The target was a bacterial PIN domain-containing protein.

Target sequence: MARTEPSLVRPPATLVDACVILDLTTNDPKWADWSESALAQAADEGPLVINPIVYAEVSVDFTSIEELDEVLDDADLRREPLPFEAGFLAGKAYLTYRRRGGHRRSPLADFYIGAHAAIAGHRLLTRDAARYTTYFPTIPLISPDS

Starting minibinder sequence: MEAFREVARRYLSPEEAERLAERLRPSEGRPRRMIALSVFLLMAAMREAGYGDEEIIEAIRALKRESEEEARAR

Backbone model:
Amino acid sequence: MARTEPSLVRPPATLVDACVILDLTTNDPKWADWSESALAQAADEGPLVINPIVYAEVSVDFTSIEELDEVLDDADLRREPLPFEAGFLAGKAYLTYRRRGGHRRSPLADFYIGAHAAIAGHRLLTRDAARYTTYFPTIPLISPDS
Amino acid sequence: MEAFREVARRYLSPEEAERLAERLRPSEGRPRRMIALSVFLLMAAMREAGYGDEEIIEAIRALKRESEEEARAR
Repeated sequence: MARTEPSLVRPPATLVDACVILDLTTNDPKWADWSESALAQAADEGPLVINPIVYAEVSVDFTSIEELDEVLDDADLRREPLPFEAGFLAGKAYLTYRRRGGHRRSPLADFYIGAHAAIAGHRLLTRDAARYTTYFPTIPLISPDS
Repeated sequence: MEAFREVARRYLSPEEAERLAERLRPSEGRPRRMIALSVFLLMAAMREAGYGDEEIIEAIRALKRESEEEARAR
């Protein structure tokens, strides 16, 4: 076997769910240590990505867009737009959710986040895997249960 | 790593700054881990110490500046 592997392997990208970021920014007493360790390992393994849905959920704790942008950019979180194909897939997850008795009047944030990871081929880092396992069983999850 | 300690000591006690720096030590040679963790750990510690968003942003900017200077000196 030739010695060519390091330059041909692309590191896997990880879409970071808002709960992980919020655990760290709020120093959550239960989950901050787990989220720190998991984020650090994901960062070692490849680029970290967020999308507008994650951005929106994290933004609740910030007073200005400039402050939030500075924190996220300086933490080397790469921003990807939500693909329209992920929007379609999130709509399908929402239909399944409604058929199972769900009562929300619009797709949950998790449906957009899981759909983005699925469409883009990203791993998904989340503290709360249950809904992603249910609606997006094929995406690679990094979670406390995995 | 010197950049993180320098900036953290401007805002936090020496004991807290060193505690955070020790959490980052395994990240040496791993820039993505160090960049991501240093921002979030510094921000969380400053919030616990009672700093507002303006001071936290200033600290993060200083960390970016000092880290870039440190990397160029290598």

Nothing was measured in a lab: every structure and every outcome here was a computer prediction.

## Candidate 1: Arg23Gly

We begin in the binder's second helix, where Arg23 formed salt bridges with the target's Asp33 and Glu36. Under Arg23Gly, predicted binding was worse than for the starting design, which remained the current lead. The variant could not be placed on the target with confidence. Glycine gave up the positive charge and may also have loosened the helix.

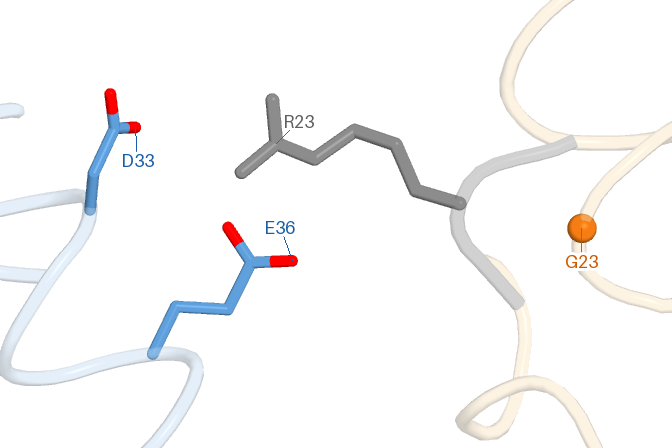
Arg23Gly laid onto the lead's pose, with the old side chain in gray, the new residue in orange, and the target's Asp33 and Glu36 in blue. Each close-up shows one of several predicted models, with close polar atoms joined by dashes; the description keeps to bonds found in a majority of the models.

## Candidate 2: Phe40Thr

In the binder's third helix, Phe40 nestled among the target's Ile21, Leu24, Thr25, Leu39, Val71 and Ala75. The short version for Phe40Thr: worse predicted binding. No reliable pose emerged, and phenylalanine stayed. A small, partly polar threonine was probably unable to cover so broad a hydrophobic patch.

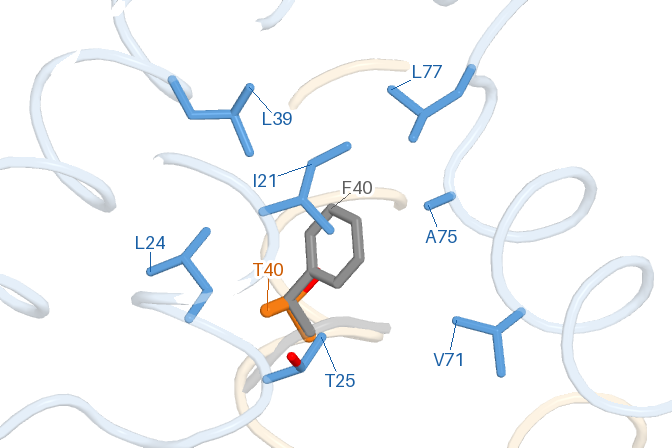
Phe40Thr overlaid on the lead's pose, among target residues including Ile21, Leu24, Leu39 and Val71.

## Candidate 3: Val39Leu

Next door, the binder's Val39 rested against the target's Val71, Asp74 and Ala75. Carrying Val39Leu, the binder was expected to attach less firmly, so the mutation was dropped. Its placement was uncertain, but since both side chains are hydrophobic, leucine's extra bulk or different shape was the likelier problem.

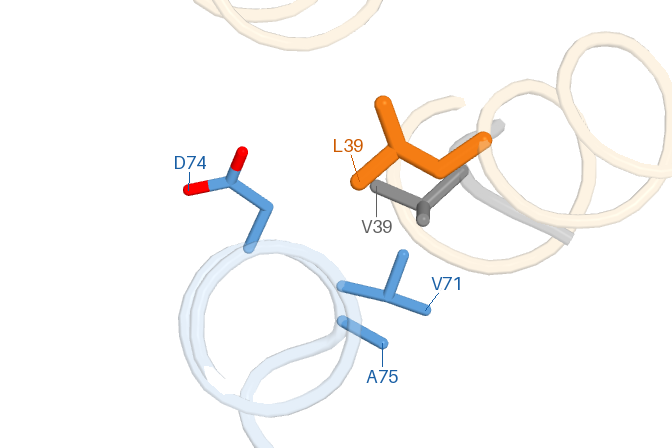
Val39Leu beside the target's Val71, Asp74 and Ala75.

## Candidate 4: Arg33His

Earlier in the same helix, the binder's Arg33 lay against the target's Ala40 and Asp44, hydrogen bonding to the backbone of the first and forming a salt bridge with the second. In the model, Arg33His appeared to leave the binder worse at binding, and it was set aside. There was no trustworthy pose to inspect. Histidine, shorter and mostly uncharged, presumably could not maintain the salt bridge.

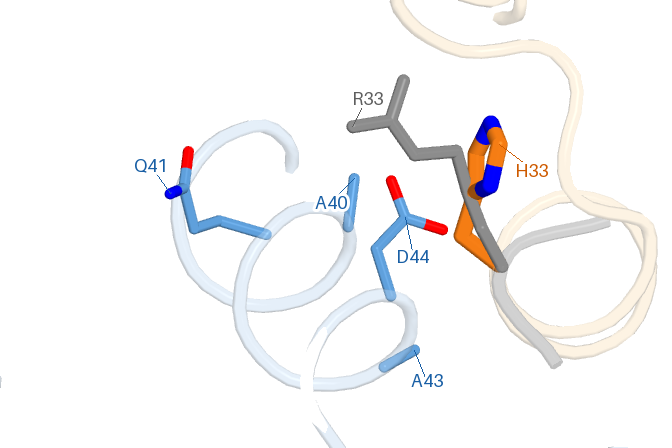
Arg33His with the target's Ala40, Gln41, Ala43 and Asp44.

## Candidate 5: Ala36Ser

The binder's Ala36, also in the third helix, only grazed the target's Leu39, Leu48 and Ala75. The Ala36Ser variant's predicted grip was looser than before, and alanine was retained. The new contacts could not be established. A hydroxyl may have been unwelcome among those nonpolar neighbors, and serine also supports a helix less well.

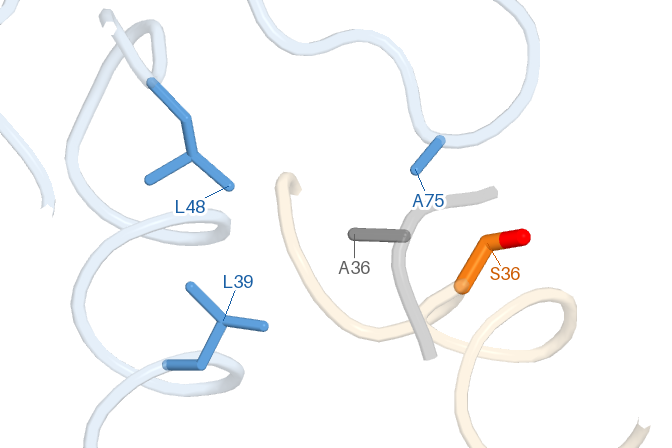
Ala36Ser superimposed on the lead's pose, near the target's Leu39, Leu48 and Ala75.

## Candidate 6: Ile35Met/Lys64Ile

Here two binder positions changed together. Ile35, in the third helix, touched the target's Ala75, while Lys64, in the fourth, formed a salt bridge with the target's Asp74. Computed binding by the Ile35Met/Lys64Ile variant trailed that of the current lead, and neither mutation was kept. Losing the charge pair was a plausible cause, but with no dependable pose and neither mutation tested alone, the blame could not be assigned.

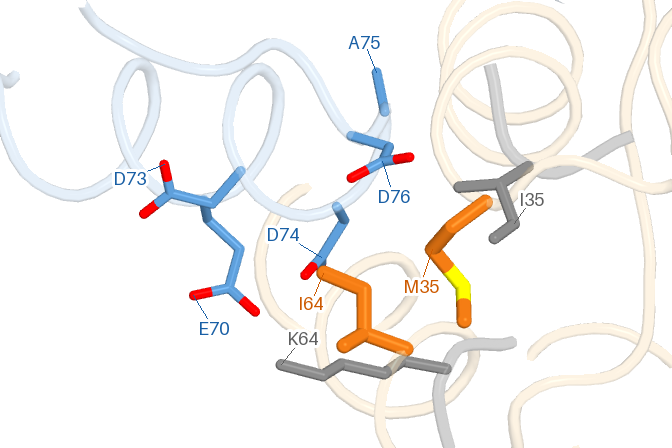
Ile35Met/Lys64Ile laid onto the lead's pose, with target residues including Asp74, Ala75 and Asp76.

## Candidate 7: Arg30Phe

Arg30 sat in the binder loop leading into the third helix, just brushing the target's Asp44. Under Arg30Phe, modelled binding was worse, so arginine stayed. The variant's position on the target was unresolved. Even with little direct contact, a positive charge near that aspartate may have helped, or phenylalanine may have suited the loop poorly.

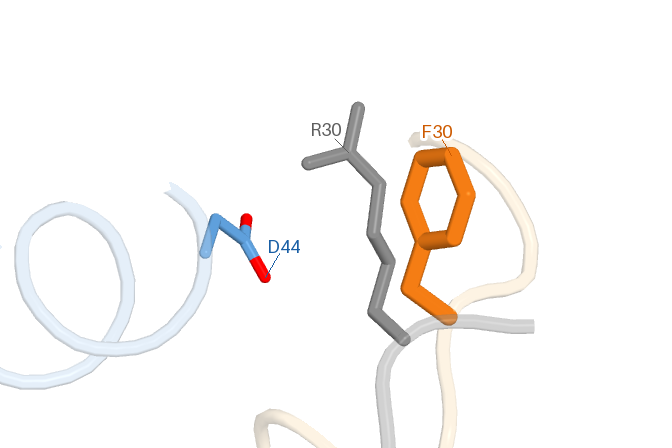
Arg30Phe near the target's Asp44.

## Candidate 8: Ala36Arg

Now back to the binder's Ala36 and its faint contact with the target's Leu39, Leu48 and Ala75. For Ala36Arg, the prediction in brief was weaker binding, and the lead stood. No convincing complex emerged. Taken with the serine result, this suggested a site with little tolerance for polarity, and perhaps little spare room.

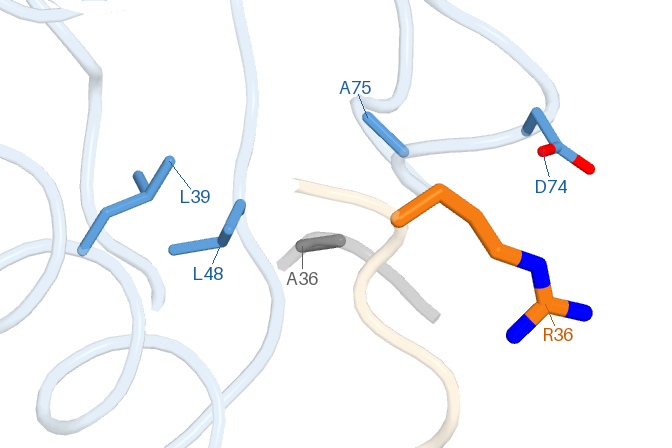
Ala36Arg with the target's Leu39, Leu48, Asp74 and Ala75.

## Candidate 9: Arg33Val

This candidate put valine in place of the binder's Arg33, the partner of the target's Ala40 and Asp44. With Arg33Val, the binder was predicted to hold on less firmly, and arginine again remained. The pose was too uncertain to read. Valine and histidine differ greatly, but both lack arginine's reach and steady positive charge, which could account for both results.

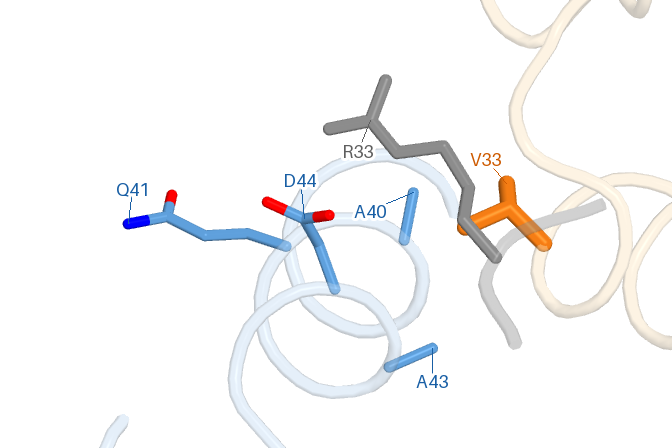
Arg33Val beside the target's Ala40, Gln41, Ala43 and Asp44.

## Candidate 10: Glu54Asn/Lys64Leu

Both mutations fell in the binder's fourth helix, where Glu54 had no lasting contact with the target and Lys64 paired with the target's Asp74. As modelled, Glu54Asn/Lys64Leu appeared to make a poorer binder, and the pair was discarded. It yielded no reliable structure of the complex. Both candidates that removed Lys64 had now fallen behind, hinting that its charge mattered in this lead, although each carried a second mutation.

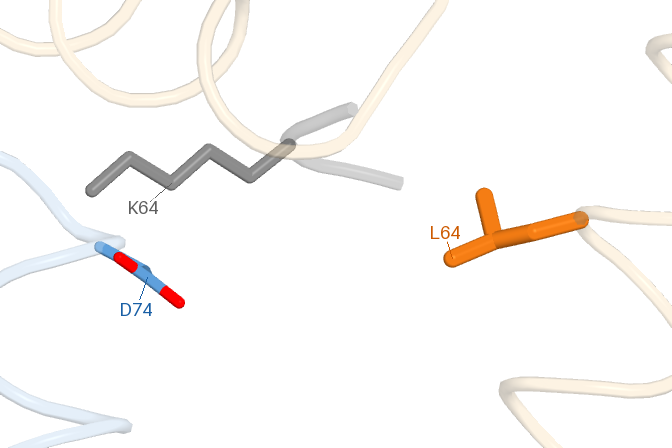
Lys64Leu overlaid on the lead's pose, next to the target's Asp74.

## Candidate 11: Arg47Leu

Toward the end of the third helix, the binder's Arg47 donated a hydrogen bond to the backbone of the target's Asp61. The Arg47Leu variant's computed hold on the target was looser than before, leaving the starting design in the lead. Where the variant sat was unclear. A leucine side chain cannot make that bond, and losing a positive charge near an acidic surface may have added to the cost.

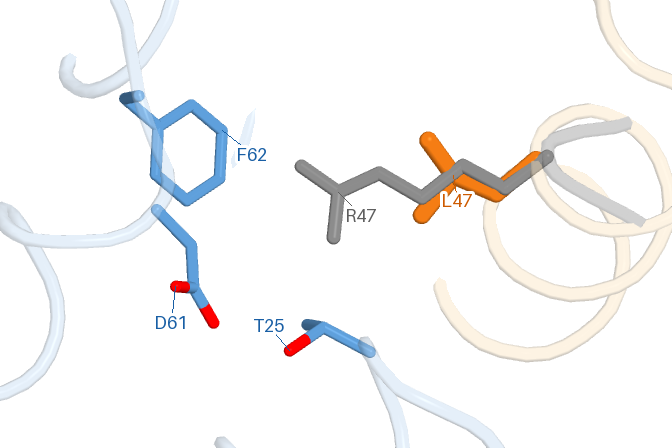
Arg47Leu superimposed on the lead's pose, with the target's Thr25, Asp61 and Phe62.

## Candidate 12: Met43Val

One helical turn from Phe40, the binder's Met43 pressed against the target's Thr25, Phe62 and Val71. Predicted binding by the Met43Val variant far surpassed that of the current lead, and it became the new lead.

Valine kept the contacts with Thr25 and Val71, while the binder's Arg47 now leaned on the target's Phe62. The binder's Ala44 also reached the target's Thr25, and its Ile60 reached the target's Glu70. The binder's Arg32 was no longer close to the like-charged target Arg78, though hydrogen bonds from binder Arg33 to target Ala40 and from binder Glu48 to target Asn27 were lost. A compact side chain seemingly let the surrounding helices settle more snugly against the target.

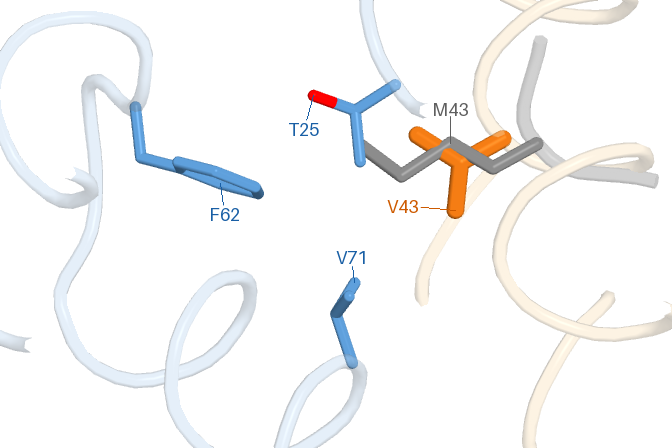
Met43Val with the target's Thr25, Phe62 and Val71.

## Candidate 13: Asp53Ser

In the new lead's fourth helix, Asp53 hydrogen bonded to the target's Thr63 and lay against the target's similarly charged Glu67. Under Asp53Ser, predicted binding was better, and the mutation joined Met43Val in the lead.

Serine gave up the Thr63 bond but stayed against Glu67 and hydrogen bonded to it. Elsewhere, binder Arg30 came to rest on target Asp44, and binder Glu48 regained its bond to target Asn27. The likely benefit was trading repulsion between two carboxylates for a favorable polar contact.

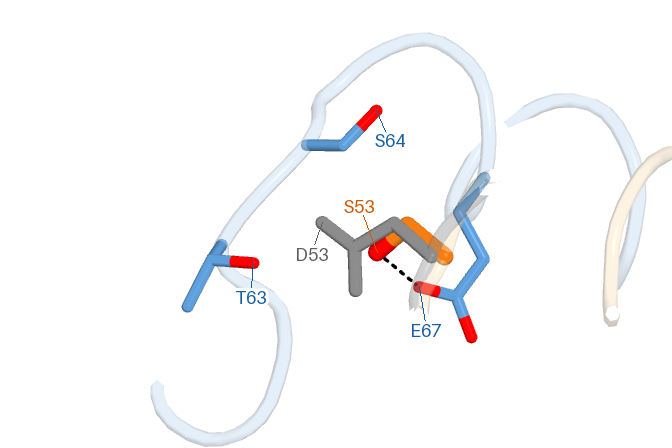
Asp53Ser beside the target's Thr63, Ser64 and Glu67.

## Candidate 14: Leu41Phe/Ile60Leu

The binder's Leu41, in the third helix, scarcely reached the target's Glu36, while its Ile60, in the fourth, contacted the target's Glu70, Val71 and Asp74. The short version for Leu41Phe/Ile60Leu: better predicted binding. Both mutations were carried forward.

Phe41 now lay against Glu36, and Leu60 kept Glu70 and Val71 while leaving Asp74. The binder's Arg30 and Arg33 lost their packing against target Asp44, as did its Leu37 against target Ala40. The larger ring may have added useful surface, or leucine may have fitted better, but neither was tested alone.

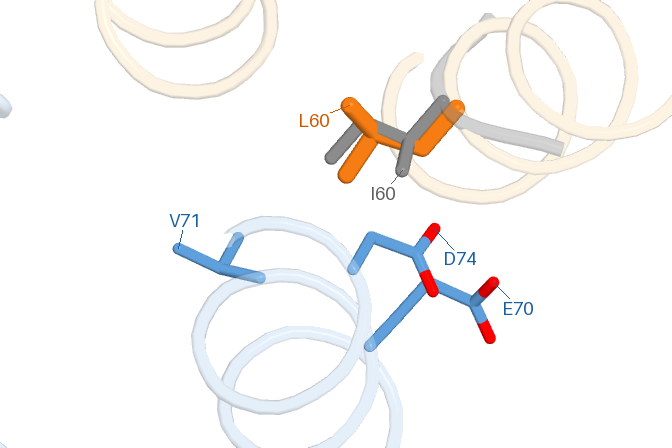
Ile60Leu with the target's Glu70, Val71 and Asp74.

## Candidate 15: Ile35Arg/Ala71Glu

The binder's Ile35 still rested on the target's Ala75, whereas its Ala71, late in the fourth helix, made no consistent target contact. Carrying Ile35Arg/Ala71Glu, the binder was expected to attach less firmly than the current lead, so neither mutation was adopted.

Arg35 contacted the target's Asp76 instead and formed a salt bridge with it, while Glu71 stayed out of the interface. An exposed charge pair may not have repaid the lost hydrophobic contact, though the added glutamate could also have been unfavorable toward an acidic target.

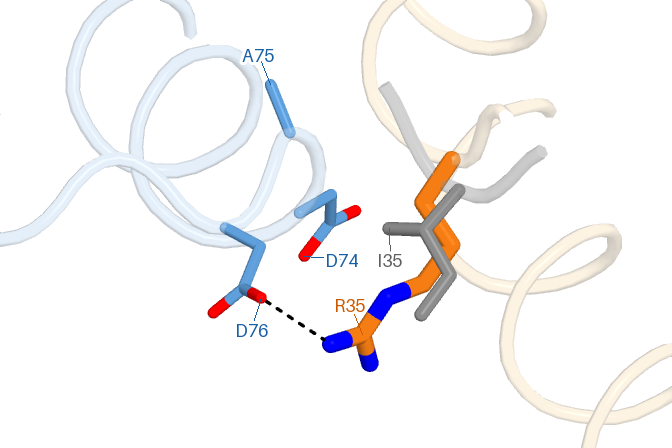
Ile35Arg near the target's Asp74, Ala75 and Asp76.

## Candidate 16: Phe40Arg

This candidate returned to the binder's Phe40, still surrounded by the target's Ile21, Leu24, Thr25, Leu39, Val71 and Ala75. In the model, Phe40Arg appeared to leave the binder far worse at binding, and the lead was unchanged. No credible pose was found. Arginine offered bulk, but like threonine it lacked the aromatic ring, and burying its charge in this greasy patch would probably have been costly.

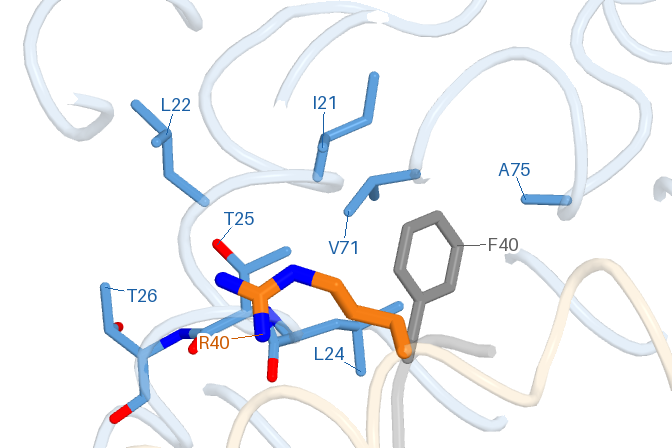
Phe40Arg laid onto the lead's pose, among target residues including Ile21, Leu24, Thr25 and Val71.

## What the predictions favored

The best design overall was candidate 14, carrying Leu41Phe/Met43Val/Asp53Ser/Ile60Leu. It was predicted to bind far better than the starting design, and its interface was modelled with confidence.

Final sequence: MEAFREVARRYLSPEEAERLAERLRPSEGRPRRMIALSVFFLVAAMREAGYGSEEIIEALRALKRESEEEARAR

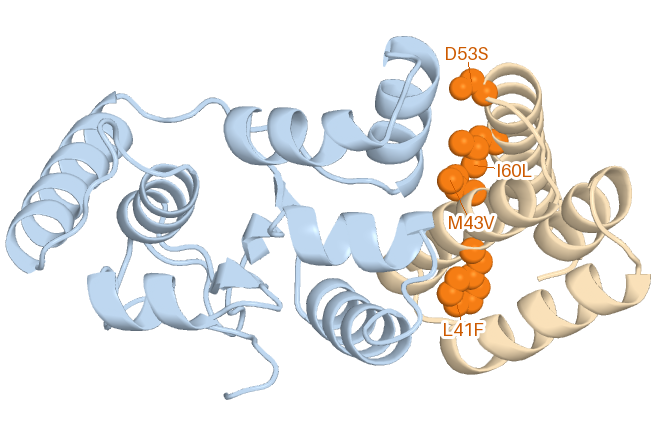
The whole final complex, with the target in pale blue, the binder in pale orange, and the side chains of Leu41Phe/Met43Val/Asp53Ser/Ile60Leu as orange spheres.

So what did this target want from a binder? At the center, the predictions favored a well-fitted hydrophobic face on the binder's third helix. Phe40 covered the target patch around Ile21, Leu24 and Val71, supported by small nonpolar binder residues: alanine at 36 and valine at 39 and 43. Valine at 43 brought the largest predicted gain, even though it was not among the final design's steady contacts. Phe41 and Leu60 were favored as a pair, and both candidates that replaced Ile35 fared worse, each alongside another mutation.

Around that center, the predictions favored complementing the target's acidic rim. In the final model, binder Arg23 paired with target Glu36, binder Arg30 and Arg33 with target Asp44, binder Arg47 with target Glu67, and binder Arg61, which was never varied, with target Glu70. Binder position 53 did better with a small, neutral hydrogen bond donor.

The predictions argued against polar or charged side chains at binder positions 36 and 40, longer ones at 39 and 43, an acid at 53, and giving up the arginines at 23, 30, 33 and 47.